How does a helical binder grip a surface where acidic side chains lie beside hydrophobic ones? Charged groups can form salt bridges but are costly to remove from water, while nonpolar groups need a close fit. This is the problem posed by a bacterial DUF2958 domain-containing protein, the target here for an 87-residue minibinder. All structures and binding effects below are computed, not measured in a laboratory.

Target sequence: MEQVMQKPWAFDIPPDAVVVTTTYVTRDGYPILYVTHEYDEEEGVIWQFHCGNGVYEPHVLQLVRLDEILELDRSIADLAQLPLGFCAKRTNVKEKWTTAKEEL

Starting binder: NKKEKKKRKKKFKKMFRIWKRIDKKKLKRQMKGKSEDARKKAMKEFDDLFEEEMEKLMEKVEKNGILELLEILDKSVTKLFKKILKQ

In silico complex, binder last:
């Protein structure tokens, strides 16, 4: 049995589940400022973690483990209860998340 | 081998579908303020083009890298966006 942290795992996907980000976050040190919790008919639950710079090009797209994102920024744990179909935004890492329903 | 081909194909398909969601969000934002009929038509045109191009590119997954295939697809999508937004 795996040793789990003291607090229960609250995300709807496991720690080793694949999530979406970009090299802006993982390589260039951009902070995570825009997070989405989505559902796809084919792929199921999709979490995305972005810097929010509005630049989305194929060459920066990355799939990583959720626990890798948590190692980069522990504050994303605050979003474990973000409902499906919602996004979370903040202006910097010190501000609280503002959540909203995504119109998709 | 057959197992490796299936695993690679599944990975590529996952990447294509994730990219579809990103592009669709972009189109929805650019269609904000347009009529419901125009938005609905644009979403259908996007879905149809994306799925058609994805299926063609899935035939190339053994010969090409995923980022190369995504860039080819993005060119087709970019062309469609320009056409839709000029209407």
């Amino acid at each position: 049995m795996e040793q789990v942290m003291q607090k229960p795992w609250a995300f709807d996907i496991p720690p080793d589940a694949v999530v979406v980000t970009t090299t802006y976050v993982t390589r260039d040190g951009y902070p995570i400022l825009y997070v989405t919790h989505e559902y796809d008919e084919e792929e199921g639950v999709i979490w995305q973690f972005h810097c929010g710079n509005g630049v989305y090009e194929p060459h920066v797209l990355q799939l990583v483990r959720l626990d890798e994102i948590l190692e980069l920024d522990r504050s994303i744990a605050d979003l474990a209860q973000l409902p499906l179909g919602f996004c979370a935004k903040r202006t910097n890492v010190k501000e609280k998340w503002t959540t909203a329903k995504e119109e998709l | 081998n057959k197992k490796e081909k299936k695993k690679r194909k599944k990975k590529f398909k996952k990447m294509f579908r994730i990219w579809k969601r990103i592009d669709k969000k972009k189109l929805k934002r650019q269609m904000k303020g347009k009529s419901e009929d125009a938005r609905k038509k644009a979403m259908k045109e996007f879905d149809d083009l994306f799925e058609e191009e994805m299926e063609k590119l899935m035939e190339k997954v053994e010969k090409n890298g995923i980022l190369e295939l995504l860039e080819i697809l993005d060119k087709s999508v970019t062309k469609l966006f320009k056409k839709i937004l000029k209407q």

At the start, the binder's first helix lies across the target's strands and loops, and its third helix meets target Pro58 and His59. Every substitution is in the binder, and each trial is compared with the running best, initially this starting design.

## Trial 1

What happens when K14H and K25R replace two lysines in the first helix?

Prediction: The variant ranks worse. Binder Lys14 forms a salt bridge with target Glu43, and binder Lys25 with target Glu38 and Glu102. Histidine is shorter and mostly neutral, whereas arginine keeps the charge, but the variant has no reliable pose to show which change matters.

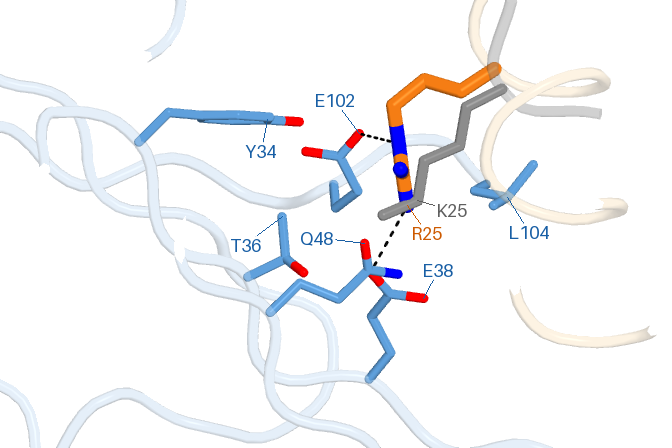
K25R near target Glu38 and Glu102, with the old side chain gray, the new one orange and target residues blue. Each close-up shows one of several predicted models, with close polar atoms joined by dashes; a bond that most other predictions lack is treated as absent in the text.

## Trial 2

How do E71L and D74G, which remove two acids from the third helix, fare?

Prediction: They are strongly disfavored by the calculation. Both original side chains rest against target Pro58, and their replacements cannot be placed with confidence. Glycine offers no side chain for packing and tends to loosen helices, which may contribute.

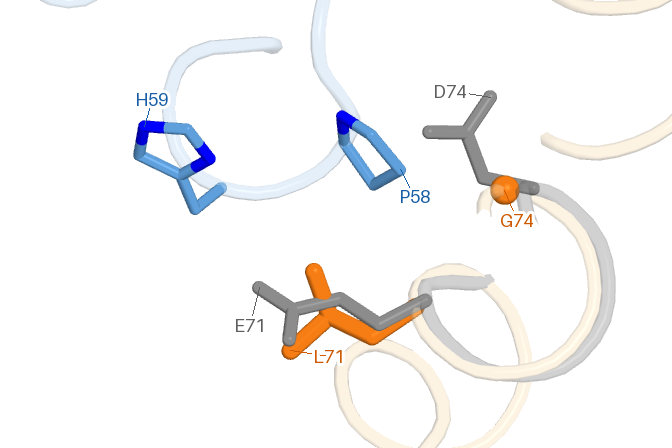
E71L and D74G beside target Pro58 and His59.

## Trial 3

What do R21F, I22F and K28R do to the first helix?

Prediction: The design ranks lower. Binder Arg21 pairs with target Glu38 and Asp40, while binder Ile22 and Lys28 touch target Tyr56 and Leu104, respectively. Two rigid rings could be hard to accommodate, although the new binding geometry is too uncertain to tell.

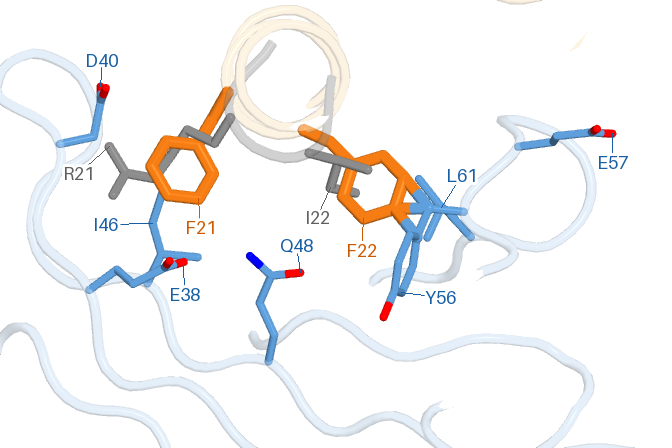
R21F and I22F near target Glu38, Asp40 and Tyr56.

## Trial 4

Suppose R17V, I22F and K25I make that helix more hydrophobic. What follows?

Prediction: The variant is far less likely to bind, by the model. No dependable pose emerges. Binder Arg17 lies against target Glu42 and Glu43, and binder Lys25 has two salt bridges, so removing both positive charges plausibly suits this acidic surface poorly.

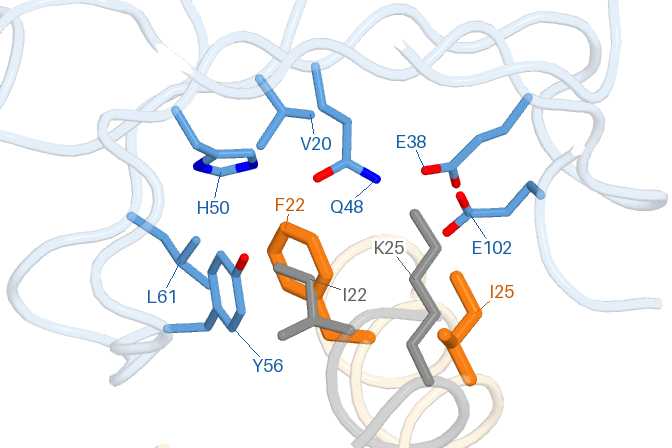
I22F and K25I near target Glu38, Tyr56 and Glu102.

## Trial 5

What comes of three smaller side chains in the first helix, I18V, W19Q and R21I?

Prediction: This combination ranks better and becomes the running best. Binder Val18 keeps the contact with target Val20 and exchanges target Leu63 for Ile46. Binder Gln19 only grazes the region around target Tyr56 and Pro58 where tryptophan packed, and binder Ile21 gives up arginine's salt bridges. Binder Ile22 gains target Leu61. Less bulk may let the helix settle differently, but no single substitution can take the credit.

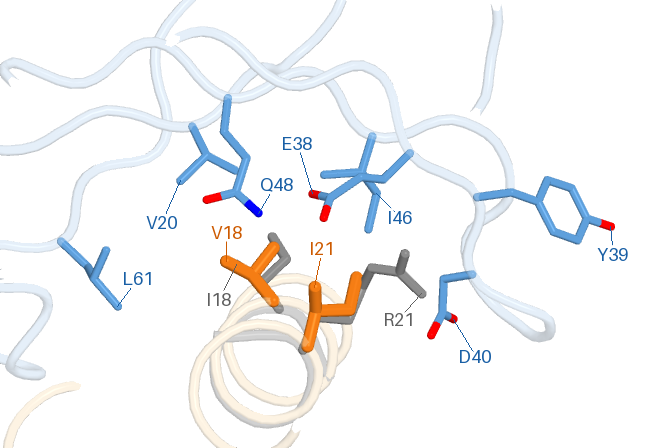
R21I and I18V near target Val20, Glu38, Asp40 and Ile46.

## Trial 6

Where do I21S and K28L in the first helix, with E71K in the third, leave the design?

Prediction: It is markedly inferior by the score. Binder Ser21 gains a hydrogen bond to target Glu38. Binder Leu28 still touches target Leu104 but cannot make lysine's hydrogen bond to its backbone. Binder position 71 has no lasting contact either way, and these small shifts do not readily explain so large a drop.

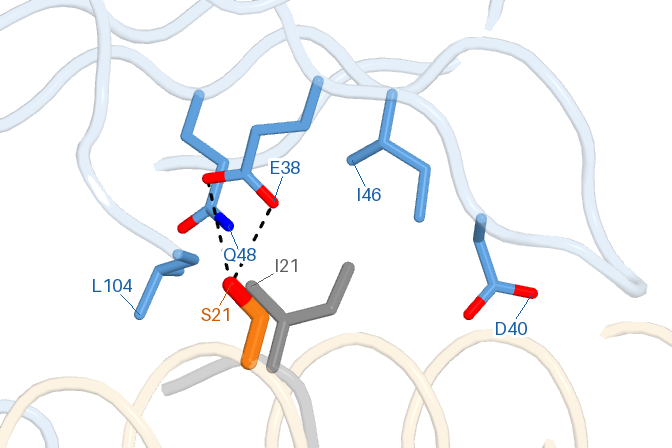
I21S near target Glu38, Asp40 and Gln48.

## Trial 7

What is the effect of trimming the first and third helices with V18A and L70V?

Prediction: The pair ranks worse. Binder Ala18 reaches target Val20 but no longer Ile46. Binder Val70 stays on target Pro58, while binder Leu67 loses it. Thinner hydrophobic packing seems to outweigh gains elsewhere, including a hydrogen bond from binder Gln19 to the backbone of target Tyr56.

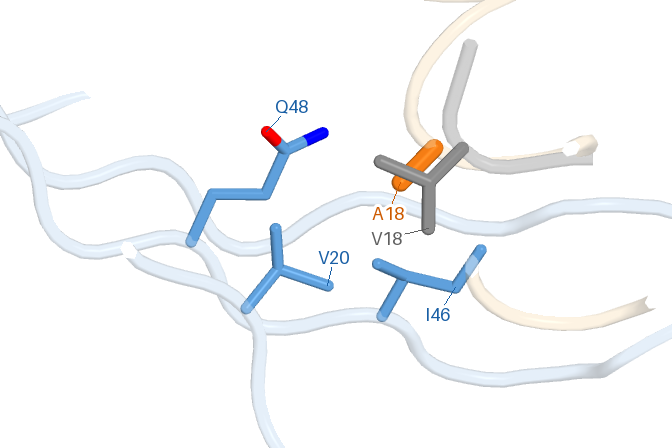
V18A near target Val20, Ile46 and Gln48.

## Trial 8

How does the first helix respond to K14F and M15L?

Prediction: The pair is strongly favored by the calculation and is carried forward. Binder Lys14 touches target Val18, Glu43 and Leu63; phenylalanine keeps the last two and reaches target Val20 and Ile46. Binder Leu15 retains target Leu63 but lacks methionine's contact with Leu61. A ring probably suits this hydrophobic patch better than a charged chain, though the two substitutions are not tested separately.

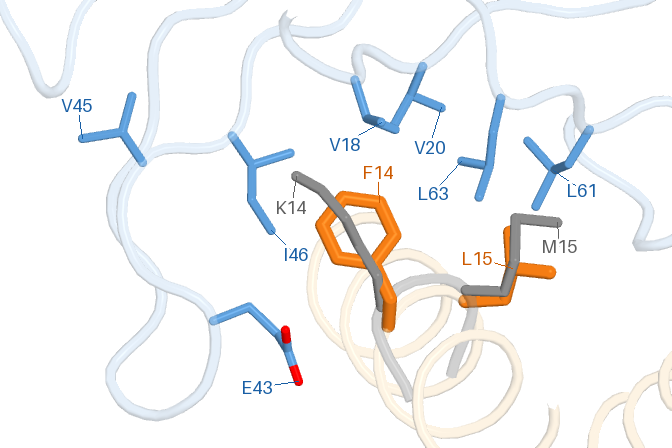
K14F and M15L near target Val20, Ile46, Leu61 and Leu63.

## Trial 9

What about K6E, R39K and D74Y, one in each helix?

Prediction: The ranking is essentially unchanged, and the running best stays. Binder Tyr74 keeps aspartate's contact with target Pro58 and adds packing and a hydrogen bond to target Glu57. Binder positions 6 and 39 make no persistent contact. The extra interactions bring no evident net benefit.

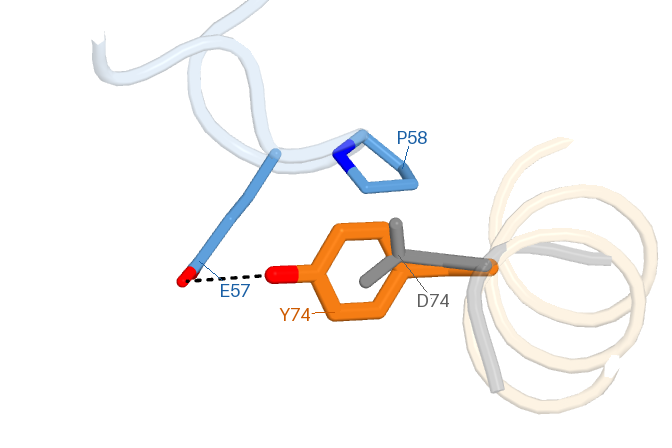
D74Y beside target Glu57 and Pro58.

## Trial 10

Does it matter if R17K and K83R exchange one basic residue for another in the first and third helices?

Prediction: The variant ranks lower. Binder Lys17 keeps the salt bridge to target Asp40 and adds one to Glu42, but loses arginine's packing against Glu42. Binder position 83 stays off the interface. Arginine's broad, flat end may fit this acidic loop better, though the contacts do not settle it.

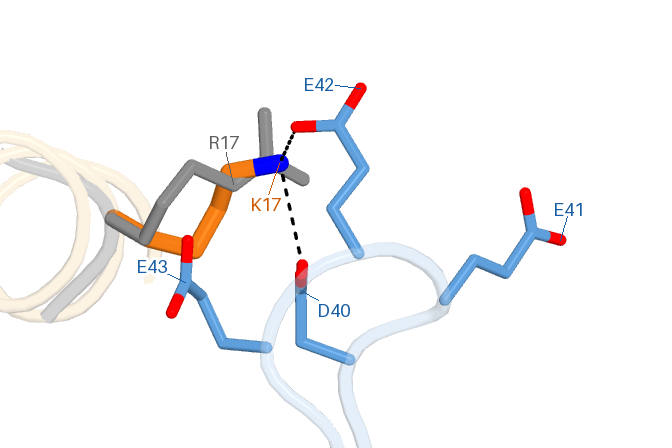
R17K beside target Asp40, Glu42 and Glu43.

## Trial 11

What if R17K comes with its neighbor V18Y?

Prediction: This design ranks far worse. Binder Val18 sits against target Val20 and Ile46, where a tyrosine ring may be too large. The variant's pose is uncertain, however, and binder Arg17, the partner of target Asp40, changes too.

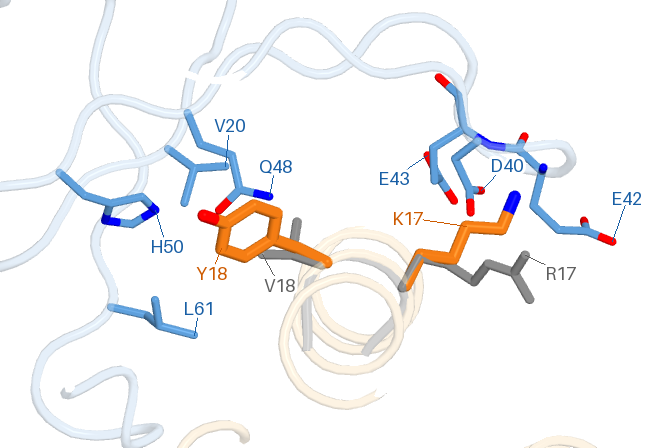
V18Y and R17K, laid onto the earlier design's pose, near target Val20, Asp40 and Glu42.

## Trial 12

And if R17K is joined by Q19N nearby and E71G in the third helix?

Prediction: The result is much inferior by the score. Binder Gln19 only brushes target Tyr56, Pro58 and Leu61, and binder Glu71 leans on Pro58. Asparagine and glycine are both shorter and poorer helix formers, a possible cause that cannot be checked without a trustworthy pose.

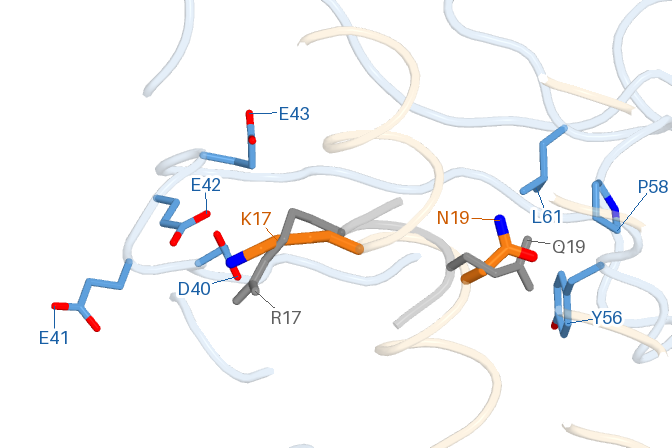
R17K and Q19N near target Asp40, Tyr56 and Pro58.

## Trial 13

How do K25S, K28Y and R29M, farther along the first helix, compare?

Prediction: Binding is far less likely, by the model. Binder Lys25 bridges target Glu38 and Glu102, binder Lys28 hydrogen-bonds to the backbone of target Leu104, and binder Arg29 has no regular partner. The variant cannot be docked convincingly, but losing three positive charges near an acidic surface is a plausible cause.

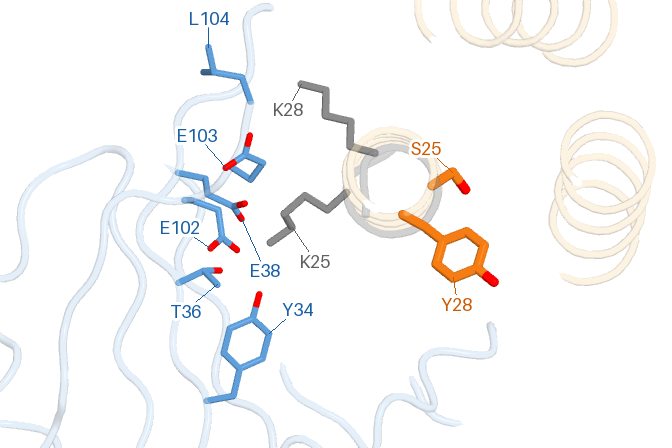
K25S and K28Y, laid onto the earlier design's pose, near target Glu38, Glu102 and Leu104.

## Trial 14

What results from K5L and V18I, which restores a starting residue in the first helix?

Prediction: The pair is disfavored by the calculation. Binder Ile18 touches target Val20 and Ile46 just as valine does, and binder position 5 has no stable contact. The contacts leave the decline unexplained, though the extra carbon at position 18 might crowd the fit.

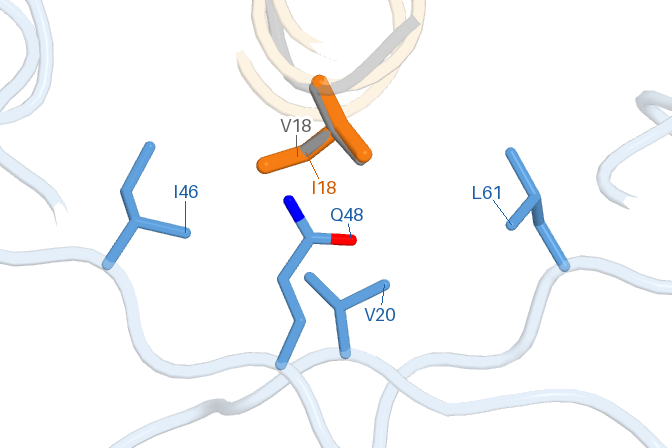
V18I near target Val20 and Ile46.

## Trial 15

What follows from R29M in the first helix and L67A in the third?

Prediction: The design ranks much lower. Binder Leu67 covers target Pro58 and His59, whereas alanine only skims Pro58. Neither residue at binder position 29 holds a contact here, so lost packing is the likelier explanation, although a positive charge also disappears.

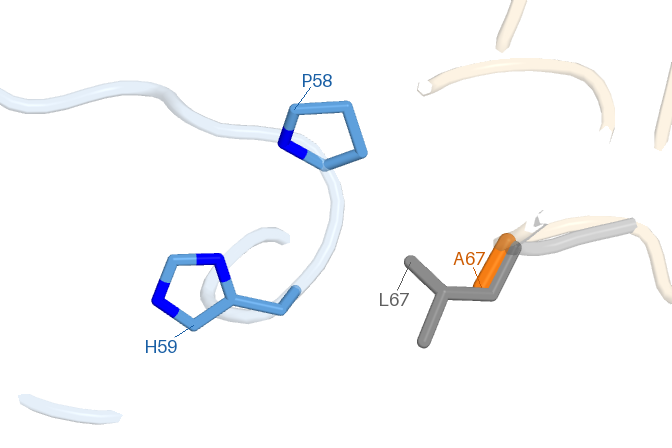
L67A beside target Pro58 and His59.

## Trial 16

How do F14M in the first helix and L70D in the third turn out?

Prediction: They are heavily disfavored by the calculation. Binder Met14 touches target Val18 but misses Val20 and Ile46, which phenylalanine reaches. Binder Asp70 shifts from target Pro58 to His59, and binder Leu67 and Glu71 lose their contacts. Binder Glu51 also approaches the like-charged target Glu41. Both hydrophobic contact areas appear to suffer.

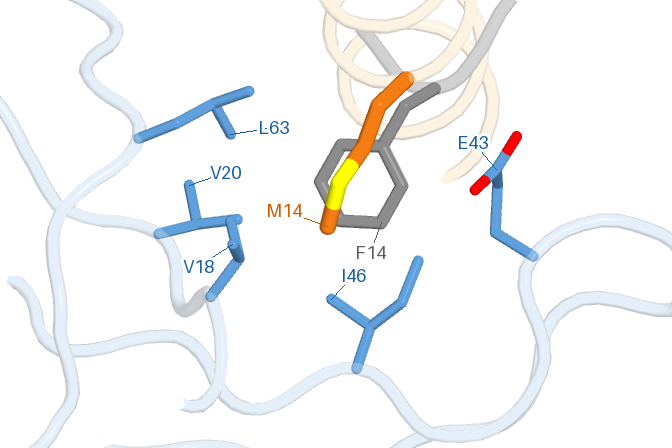
F14M near target Val18, Val20, Ile46 and Leu63.

## Trial 17

What do two aromatics, K28W in the first helix and M54Y in the second, bring?

Prediction: The variant is superior by the score and becomes the running best. Binder Trp28 packs against target Leu104, without lysine's backbone hydrogen bond. Binder Lys24 also reaches Leu104, and binder Lys13 gains a salt bridge to target Glu42. A broad ring may cover the leucine well, but binder Tyr54, though it makes no lasting target contact, could contribute indirectly.

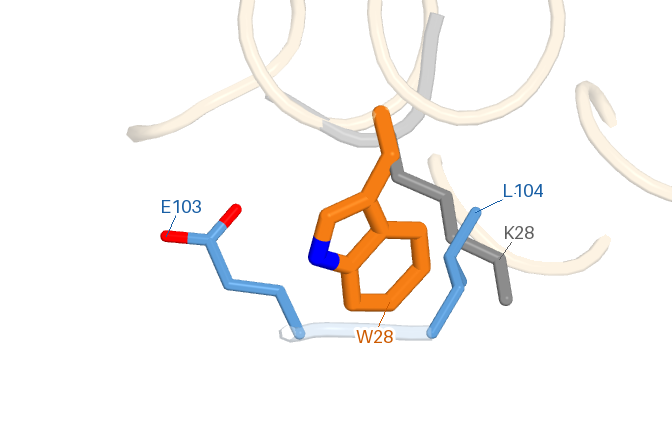
K28W beside target Glu103 and Leu104.

## Trial 18

How does D74Y fare in this design, together with E52D in the second helix?

Prediction: The variant ranks about level with the running best and is not kept. Binder Tyr74 again adds packing and a hydrogen bond to target Glu57, while binder position 52 stays clear of the target. The new bond may merely replace one with water.

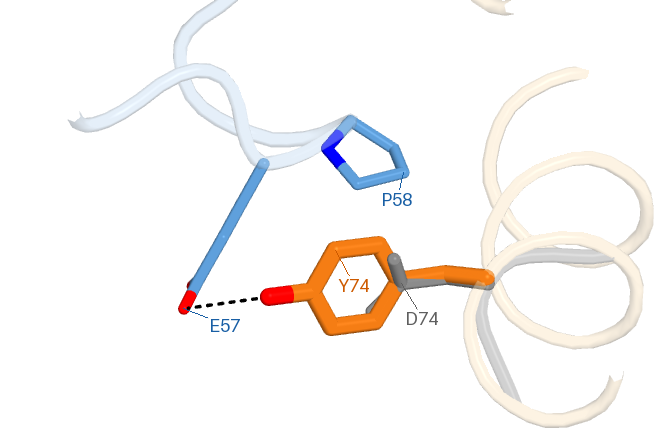
D74Y near target Glu57 and Pro58.

## Trial 19

What if D74Y instead accompanies E36K and R39K in the second helix?

Prediction: The calculation shows no real preference, so the running best stands. Binder Tyr74 contacts target Glu57 and Pro58 as before, and binder positions 36 and 39 have no steady partners. Similar results with different companions suggest that tyrosine here is tolerated but adds little.

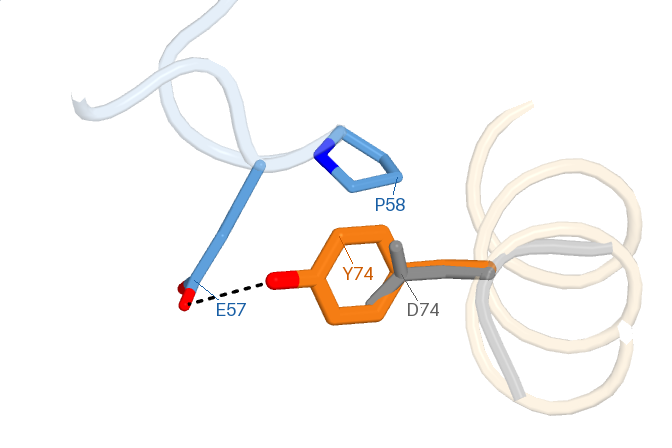
D74Y with target Glu57 and Pro58.

## What the target wants

The best design overall comes from trial 17 and carries K14F, M15L, I18V, W19Q, R21I, K28W and M54Y. It ranks far better than the start, with a confidently predicted interface.

Final binder: NKKEKKKRKKKFKFLFRVQKIIDKKKLWRQMKGKSEDARKKAMKEFDDLFEEEYEKLMEKVEKNGILELLEILDKSVTKLFKKILKQ

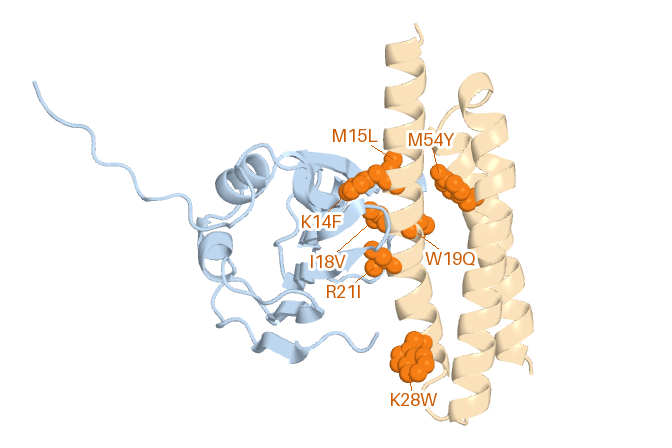
The final complex, with the target pale blue, the binder pale orange and side chains that differ from the start as orange spheres.

Because substitutions come in groups, preferences at single positions are inferences. The predictions favor a hydrophobic center on the binder's first helix: aromatic Phe14 over target Val18, Val20, Ile46 and Leu63, supported by Leu15 and a compact Val18. Farther along, they favor a broad ring, Trp28, against target Leu104. On the third helix, they favor keeping Leu67 and Leu70 against target Pro58, while position 74 accepts aspartate or tyrosine.

Around that packing, the predictions favor long, positive side chains facing the target's acids: binder Arg17 at target Asp40, and binder Lys25 at target Glu38 and Glu102. Yet not every salt bridge needs keeping, since favored designs give up those at binder positions 14 and 21. What the predictions suggest avoiding is a smaller or larger residue than valine at 18, phenylalanine at 22, short side chains at 67 or 70, glycine in the third helix, and loss of the positive charge at 17 or 25.